# A minibinder at the strand and loop surface of a YhcH/YjgK/YiaL protein

The binder covered a patch of strands and flanking loops on a YhcH/YjgK/YiaL family protein from *Streptococcus parauberis*. The strands presented histidines, acidic side chains and lysine, while the loops supplied hydrophobic ledges and exposed backbone. All structures and binding outcomes here were predicted by a model, and experiments might show otherwise.

Target sequence: MIFDQLSNLAQYKGIHPELDNAIDYLILDDYKTLQVGSHHIKGDEIILHVSETDLNDVDQSVYEYHETYADIHLLLVGQESLSYGYGKTDEIASFKNDDDFGLVTCQQSCSMGLGIDSFAIFFPKESHQPGQQLGNDKHIKKVVVKVLMN

Starting 69-residue minibinder: NVFNYLFKSEIEWLIERALERYKERKPEKVPIGDNTTVFELDGYVFVFVLEDKELDIYVYTKEEFEKLQ

A model of the two together, with the target as the first chain:
């Protein structure tokens, strides 16, 4: 996983061709004007979801993971806490290929504060738990970029 | 409740993929119970079912869902 200042995003080019394409798109800042909804930036290789929601203070024990897509998490408004989980222990929902999605518990974790000036990348198979309340303001407008990595 | 995670982290992704599958199959009746949750968006009803570690997502139009109740 990667967590860094948004100003450093270009330094992470060279990992994967579709990740490079996603980074090149994000650096242009055009995504900041997109409406809430799903946007296919490059077919099924790069898909961008814009959402607005109010977070809550819920005790979190379950992590999600993917096997074919990486996630890039960005904020347009507000802040959230994200957790990276490792040492998968129990399967809560068996992985489904049709959804590219599974749920697990983890032995260890690391939490990070995401704001409008930072980003997080979770690669395939990396267990993560985004969307936790950070601070008093529950309202966020967020971007999740799905990058096909196989 | 596991579904709290779904609504905050991956709901848009999961409902988009479920809608693609819905266009390819007929709706099924699904028992609503303790291991289910219902989500409505844009004239569709999504029923999330977690049973025996299997997460299934069922899609209906509102009209279909009402007829199957």
């Amino acid at each position: 996983m990667i967590f860094d200042q948004l100003s450093n995003l270009a330094q992470y080019k060279g990992i994967h061709p579709e990740l490079d394409n996603a980074i090149d798109y994000l650096i242009l800042d055009d995504y900041k004007t997109l409406q809430v909804g799903s946007h296919h930036i490059k077919g099924d290789e790069i898909i961008l979801h814009v959402s607005e929601t109010d977070l809550n203070d819920v005790d979190q024990s379950v992590y999600e993971y993917h096997e074919t897509y990486a996630d890039i998490h960005l904020l347009l408004v507000g802040q959230e806490s994200l957790s990276y989980g490792y040492g998968k222990t129990d399967e809560i929902a068996s992985f489904k290929n049709d959804d590219d999605f599974g749920l697990v518990t983890c032995q260890q974790s690391c939490s990070m504060g995401l704001g409008i000036d930072s980003f997080a990348i979770f690669f395939p198979k990396e267990s993560h738990q985004p969307g936790q309340q950070l601070g008093n303001d529950k309202h966020i407008k967020k971007v999740v970029v799905k990058v096909l990595m196989n | 409740n596991v579904f709290n995670y779904l609504f905050k982290s991956e709901i848009e992704w999961l409902i988009e993929r479920a809608l693609e599958r819905y266009k390819e199959r007929k709706p099924e009746k699904v028992p609503i119970g303790d291991n289910t949750t219902v989500f409505e968006l844009d004239g569709y009803v999504f029923v999330f079912v977690l049973e025996d570690k299997e997460l299934d997502i069922y899609v209906y139009t509102k009209e279909e869902f009402e007829k199957l109740q």

The binder's first helix lay across this patch, with Glu10 forming a salt bridge to target Lys146. The loop preceding the helix and a segment around binder strand 3 met the target's loops. Each candidate was built on, and compared with, the best design so far, called the reference. Residues below belong to the binder unless assigned to the target.

## The first helix and its entry loop

The candidate E10Y+E12T+R21H scored below the starting design. Glu10 had paired with target Lys146, Glu12 had rested on target His49, and Arg21 had formed a salt bridge with target Asp99. Removing these charge pairs may have hurt, but the altered binder could not be placed reliably, so its contacts were unknown.

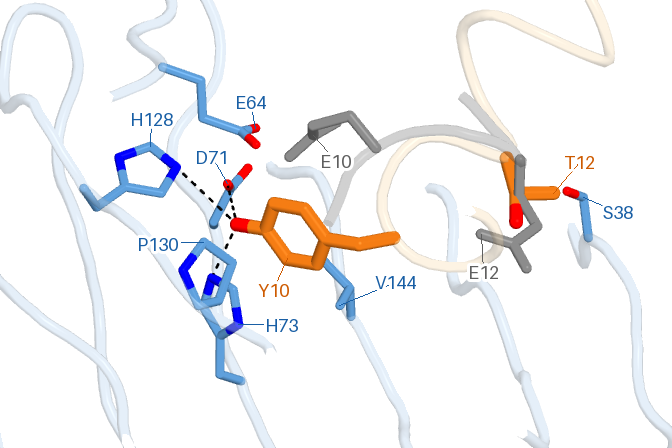
E10Y and E12T near target Ser38, Glu64 and Asp71, with old side chains gray, new ones orange and target residues blue. Only one of the repeated predictions is pictured each time, with dashes for its possible hydrogen bonds; some don't hold up in repeat predictions, and the text doesn't count them.

F7A+K8Q+E16S scored above the start and became the reference. Phe7 and Lys8 had lacked stable partners, whereas Ala7 lay against target Pro130 and Gln8 against target Thr53. Ser16 gave up hydrogen bonds to target Ser38 and His40, and Asn4 gained a backbone hydrogen bond with target Asp59. The helix entrance perhaps sat more snugly, although no swap was isolated.

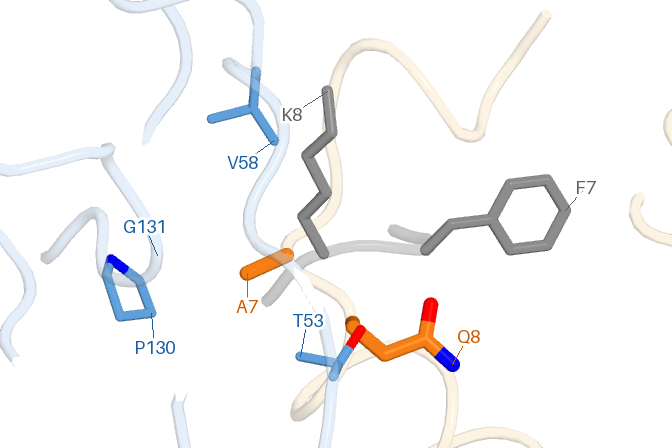
F7A and K8Q near target Thr53 and Pro130, with the old binder laid onto the new pose.

With E12L, the design scored level with the reference. Leucine lost the glutamate's hydrogen bond to target His49 but packed against target His49 and Ser51, apparently an even trade. The swap was not kept.

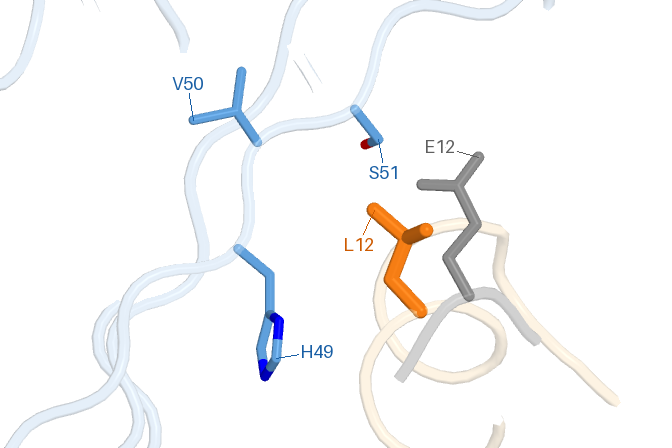
E12L beside target His49, Val50 and Ser51.

## Loops at the rim

Y22R scored about the same as the reference and was set aside. Neither tyrosine nor arginine at this loop position held a lasting contact with the target.

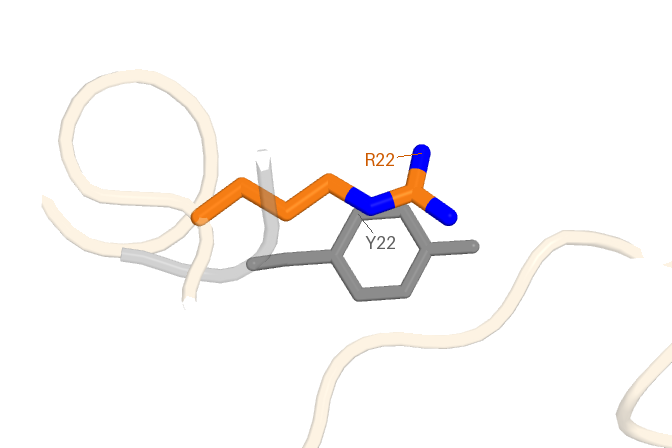
Y22R, with no target residue close enough to draw.

K53H also scored on a par with the reference and was dropped. Lysine's packing on target Glu91 gave way to a hydrogen bond to that residue's backbone. The main-chain bonds to target Ser94 survived, suggesting that this loop's hold depended little on its side chain.

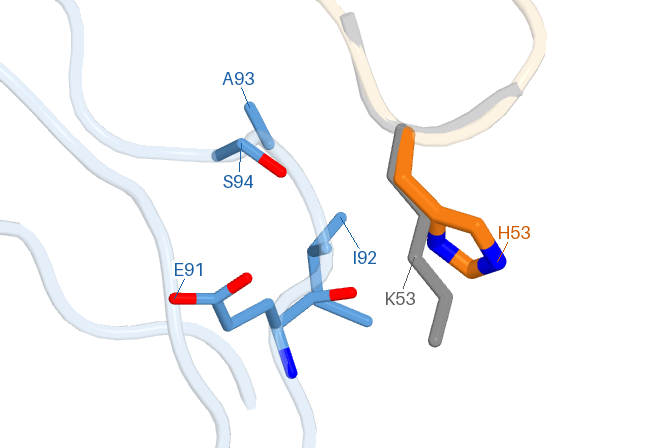
K53H alongside target Glu91 through Ser94.

## The helix face over the target's strands

The pair W13Y+P31D scored below the reference. Trp13 had touched target Ile47 and Lys146, and the smaller tyrosine kept only the latter. The Glu10 salt bridge and the hydrogen bond from Glu12 to target His49 also disappeared. Loop position 31 had no regular target partner, but losing a rigid proline could have acted indirectly.

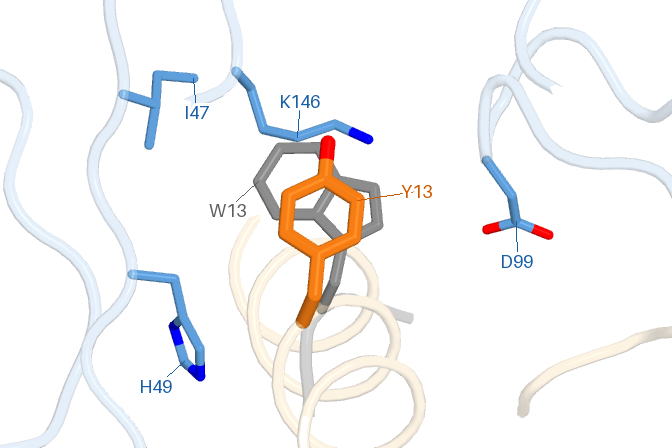
W13Y among target Ile47, His49, Asp99 and Lys146.

F3Y+N4L+E10R scored far below the reference, and no dependable bound arrangement emerged. Previously, Phe3 had made no stable contact and Asn4 had bonded through its backbone to target Asp59. Arginine at position 10 might seem suited to the target's nearby Glu64 and Asp71, but it could not pair with target Lys146, one plausible cause of the decline.

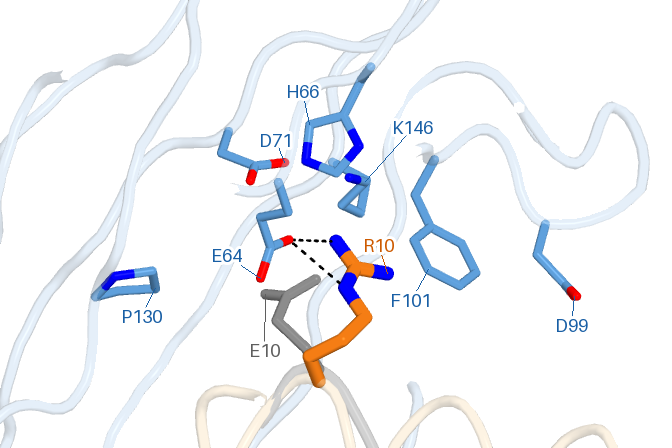
E10R near target Glu64, Asp71 and Lys146.

W13Y+I15A scored above the reference, and both swaps were carried forward. Tyr13 retained the tryptophan's contacts with target Ile47 and Lys146 and added target His49. Arg17 left the backbone of target Asp98 for a salt bridge with target Asp44, while Glu12 gained a hydrogen bond to target Ser51. Position 15 stayed out of contact. Given its earlier result alongside P31D, tyrosine alone could not be credited.

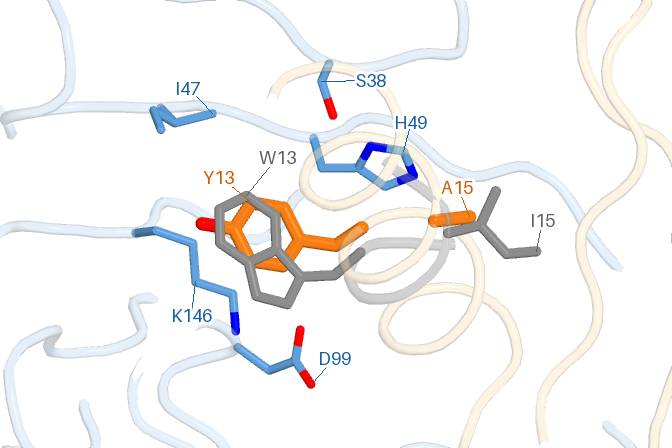
W13Y and I15A with target Ser38, Ile47, His49 and Lys146.

The candidate F3N+E10Y+Y13G scored far below the new reference. Tyr10 packed on target Glu64 and Pro130 but offered no charge to target Lys146. Gly13 surrendered the ring's packing and, being flexible, may also have loosened the helix. Position 3 only grazed target Val58 in either form.

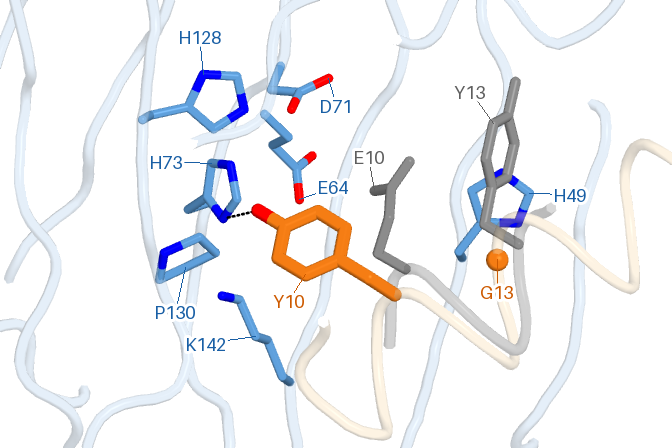
E10Y and Y13G near target His49, Glu64 and Pro130.

Combining S9K+E10V gave a design that scored far below the reference. Ser9 had only brushed the target's strands, whereas lysine pressed against target Gly131 and the like-charged Lys142. Val10 kept packing on target Glu64 and Phe101 but lost the salt bridge. Both electrostatic changes probably contributed.

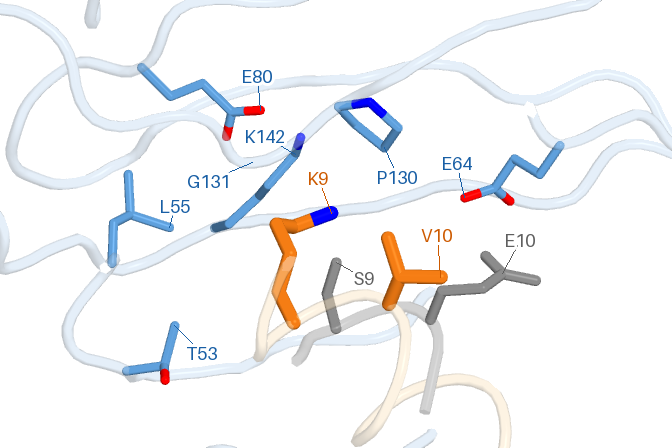
S9K and E10V near target Glu64, Pro130, Gly131 and Lys142.

L14Y scored below the reference. Leucine had packed against target Asp99 and Phe101. Tyrosine kept the latter contact and hydrogen-bonded to target Glu64, but Glu10 lost its own contact with target Phe101. The larger ring may have crowded its helical neighbour, outweighing the new bond.

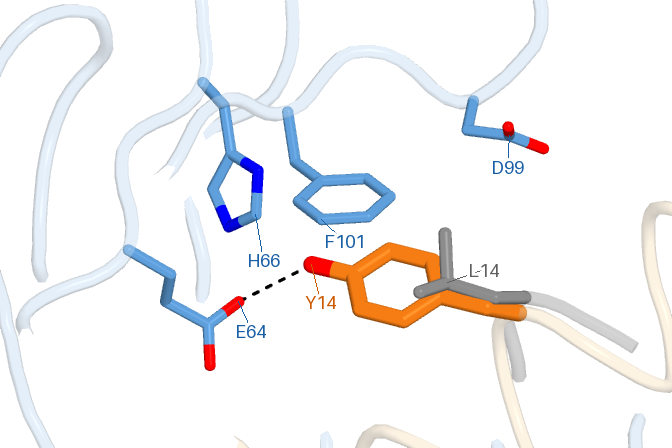
L14Y among target Glu64, His66, Asp99 and Phe101.

## Strand 3 and the flanks of the helix

E54Q+L55D, in strand 3, scored below the reference. Leu55 had covered target Phe101 and bonded through its backbone to target Lys96. Aspartate, poorly suited to an aromatic surface, did neither, and Gln54 lost a faint contact with that lysine. The backbone pairing of Lys53 with target Ser94 also broke, suggesting that the segment had shifted.

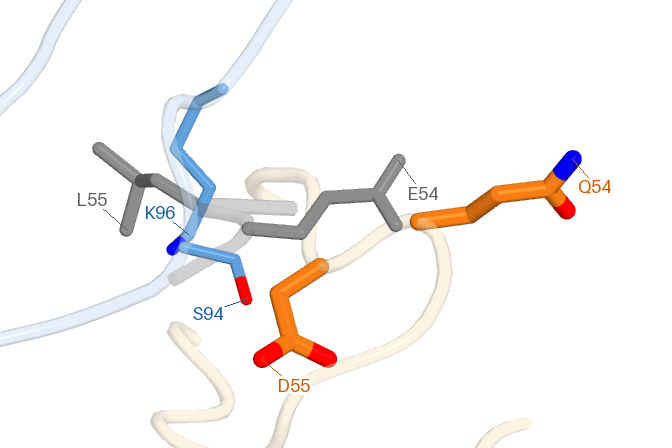
L55D and E54Q near target Ser94 and Lys96, with the old binder laid onto the new pose.

With N4I+E12Y, the design scored below the reference. Ile4 lost the backbone bond to target Asp59. Tyr12 exchanged hydrogen bonds to target His49 and Ser51 for packing on target Val36 and Ser51, and the Glu10 salt bridge vanished. Since leucine had been tolerated at position 12 earlier, tyrosine's bulk or the loop swap seemed a likelier cause than lost charge there.

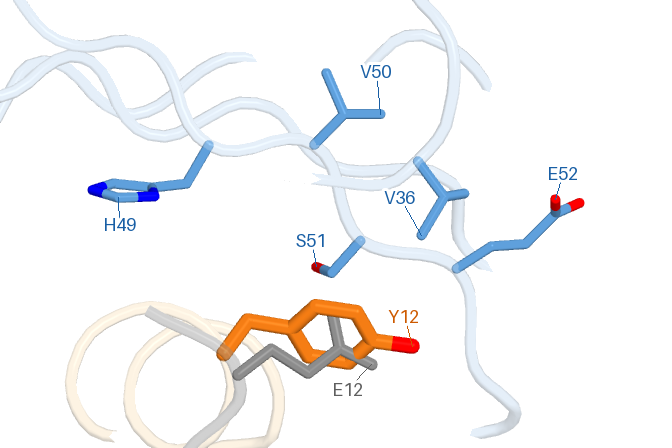
E12Y beside target Val36, His49 and Ser51.

A7F+Q8N+S16E scored far below the reference. Phe7 lost alanine's contact with target Pro130, and Asn8 moved from target Thr53 to hydrogen-bond with target Asn56 and Gly131. Glu16 lacked serine's hydrogen bond to target Ser38, while Glu12 let go of target His49 and Ser51. Together, these changes suggested a displaced helix.

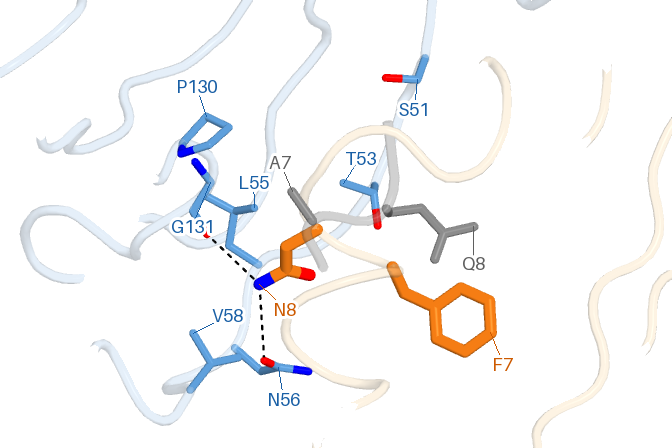
Q8N and A7F near target Thr53, Asn56, Pro130 and Gly131.

The single swap S9M scored level with the reference and was not retained. Methionine packed on target His49, Ser51, Lys142 and Val144, which serine had scarcely reached, and on target Val143. However, Ala7 and Gln8 lost their packing on target Pro130 and Thr53, possibly cancelling the gain.

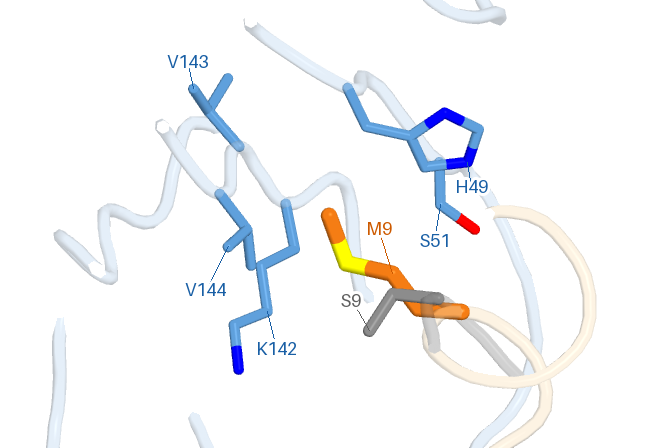
S9M against target His49, Ser51, Lys142, Val143 and Val144.

## The helix and its surrounding loops

Y22R, made on the reference that now carried Tyr13 and Ala15, scored above it and was adopted. Neither side chain engaged the target steadily, so the contacts did not explain why a previously neutral swap helped here.

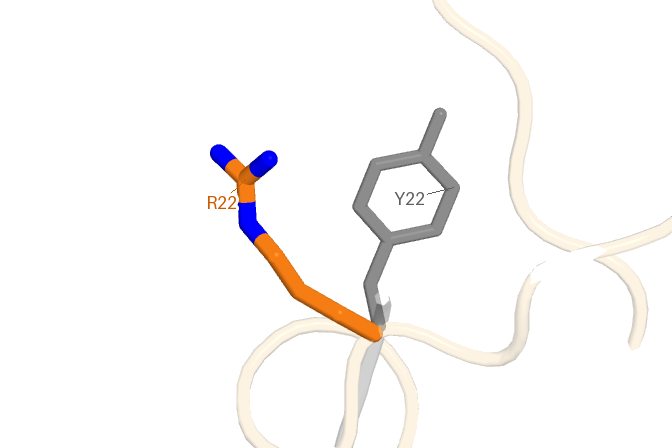
The Y22R loop position, with no target residue within drawing distance.

A7F+Q8N+Y13W scored far below this reference. Phe7 still touched target Pro130 and Asn8 hydrogen-bonded to target Thr53, but Trp13 lost tyrosine's contact with target His49. Glu12, Ser16 and Arg17 also lost their polar links to target Ser51, Ser38 and Asp44, respectively. The larger rings may have unsettled the helix, though their effects could not be separated from that of Asn8.

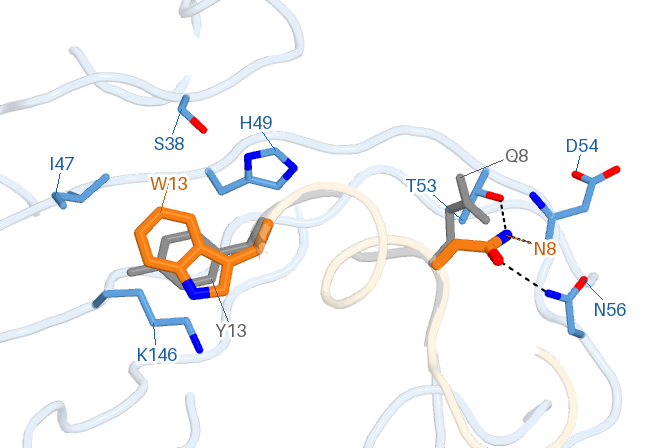
Y13W and Q8N with target Ile47, His49, Thr53 and Lys146.

I32L+T37G+K53G scored above the reference and replaced it. Positions 32, in a loop, and 37, in strand 1, had no persistent target contact before or after. Gly53 lost lysine's packing on target Ile92 but preserved the backbone bonds to target Ser94, while Tyr13 no longer touched target Ile47. These contacts did not account for the gain.

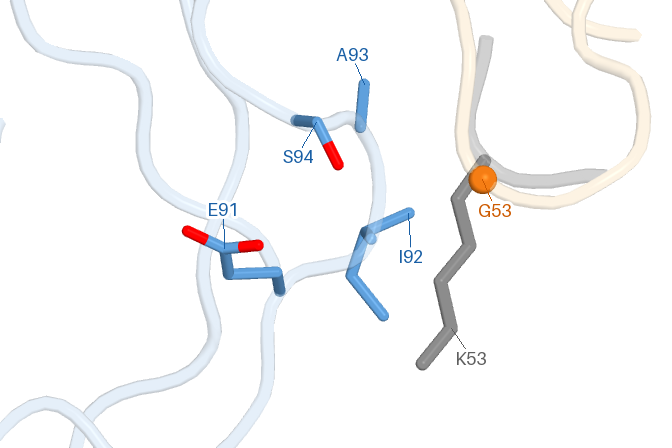
K53G alongside target Glu91, Ile92, Ala93 and Ser94.

## The interface as a whole

The best design carried F7A+K8Q+W13Y+I15A+E16S+Y22R+I32L+T37G+K53G. It scored far above the start, with a confidently predicted interface.

Final sequence: NVFNYLAQSEIEYLASRALERRKERKPEKVPLGDNTGVFELDGYVFVFVLEDGELDIYVYTKEEFEKLQ

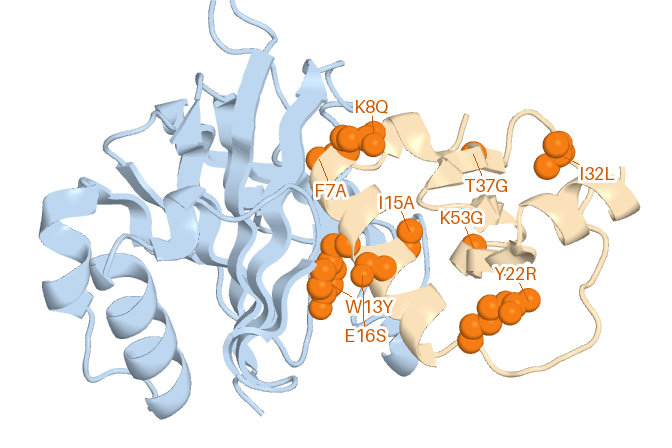
The final complex, with the target pale blue, the binder pale orange and side chains that differ from the start as orange spheres.

The predictions favored a helix with glutamate at position 10 facing target Lys146, despite the acidic residues nearby. Every candidate that replaced it scored lower, although each carried other swaps. Around it, the favored arrangement placed small Ala7 and polar Gln8 at the helix entrance, Glu12 and aromatic Tyr13 on target His49, and a small serine at position 16. Arg17 and Arg21 supplied positive charges for target Asp44 and Asp99.

At the target's loops, the predictions favored leucines at positions 6, 14 and 55 around target Phe101, with Tyr5 and Leu50 covering target Ile92. Positions 4, 53 and 55 provided backbone hydrogen bonds, and Asp56 paired with target Lys96. Position 53 accepted varied side chains, while methionine at 9 and leucine at 12 were tolerated. The predictions disfavored tyrosine at 14 and combinations containing lysine at 9, tyrosine at 12, glycine at 13, aspartate at 55, or Phe7 with Asn8.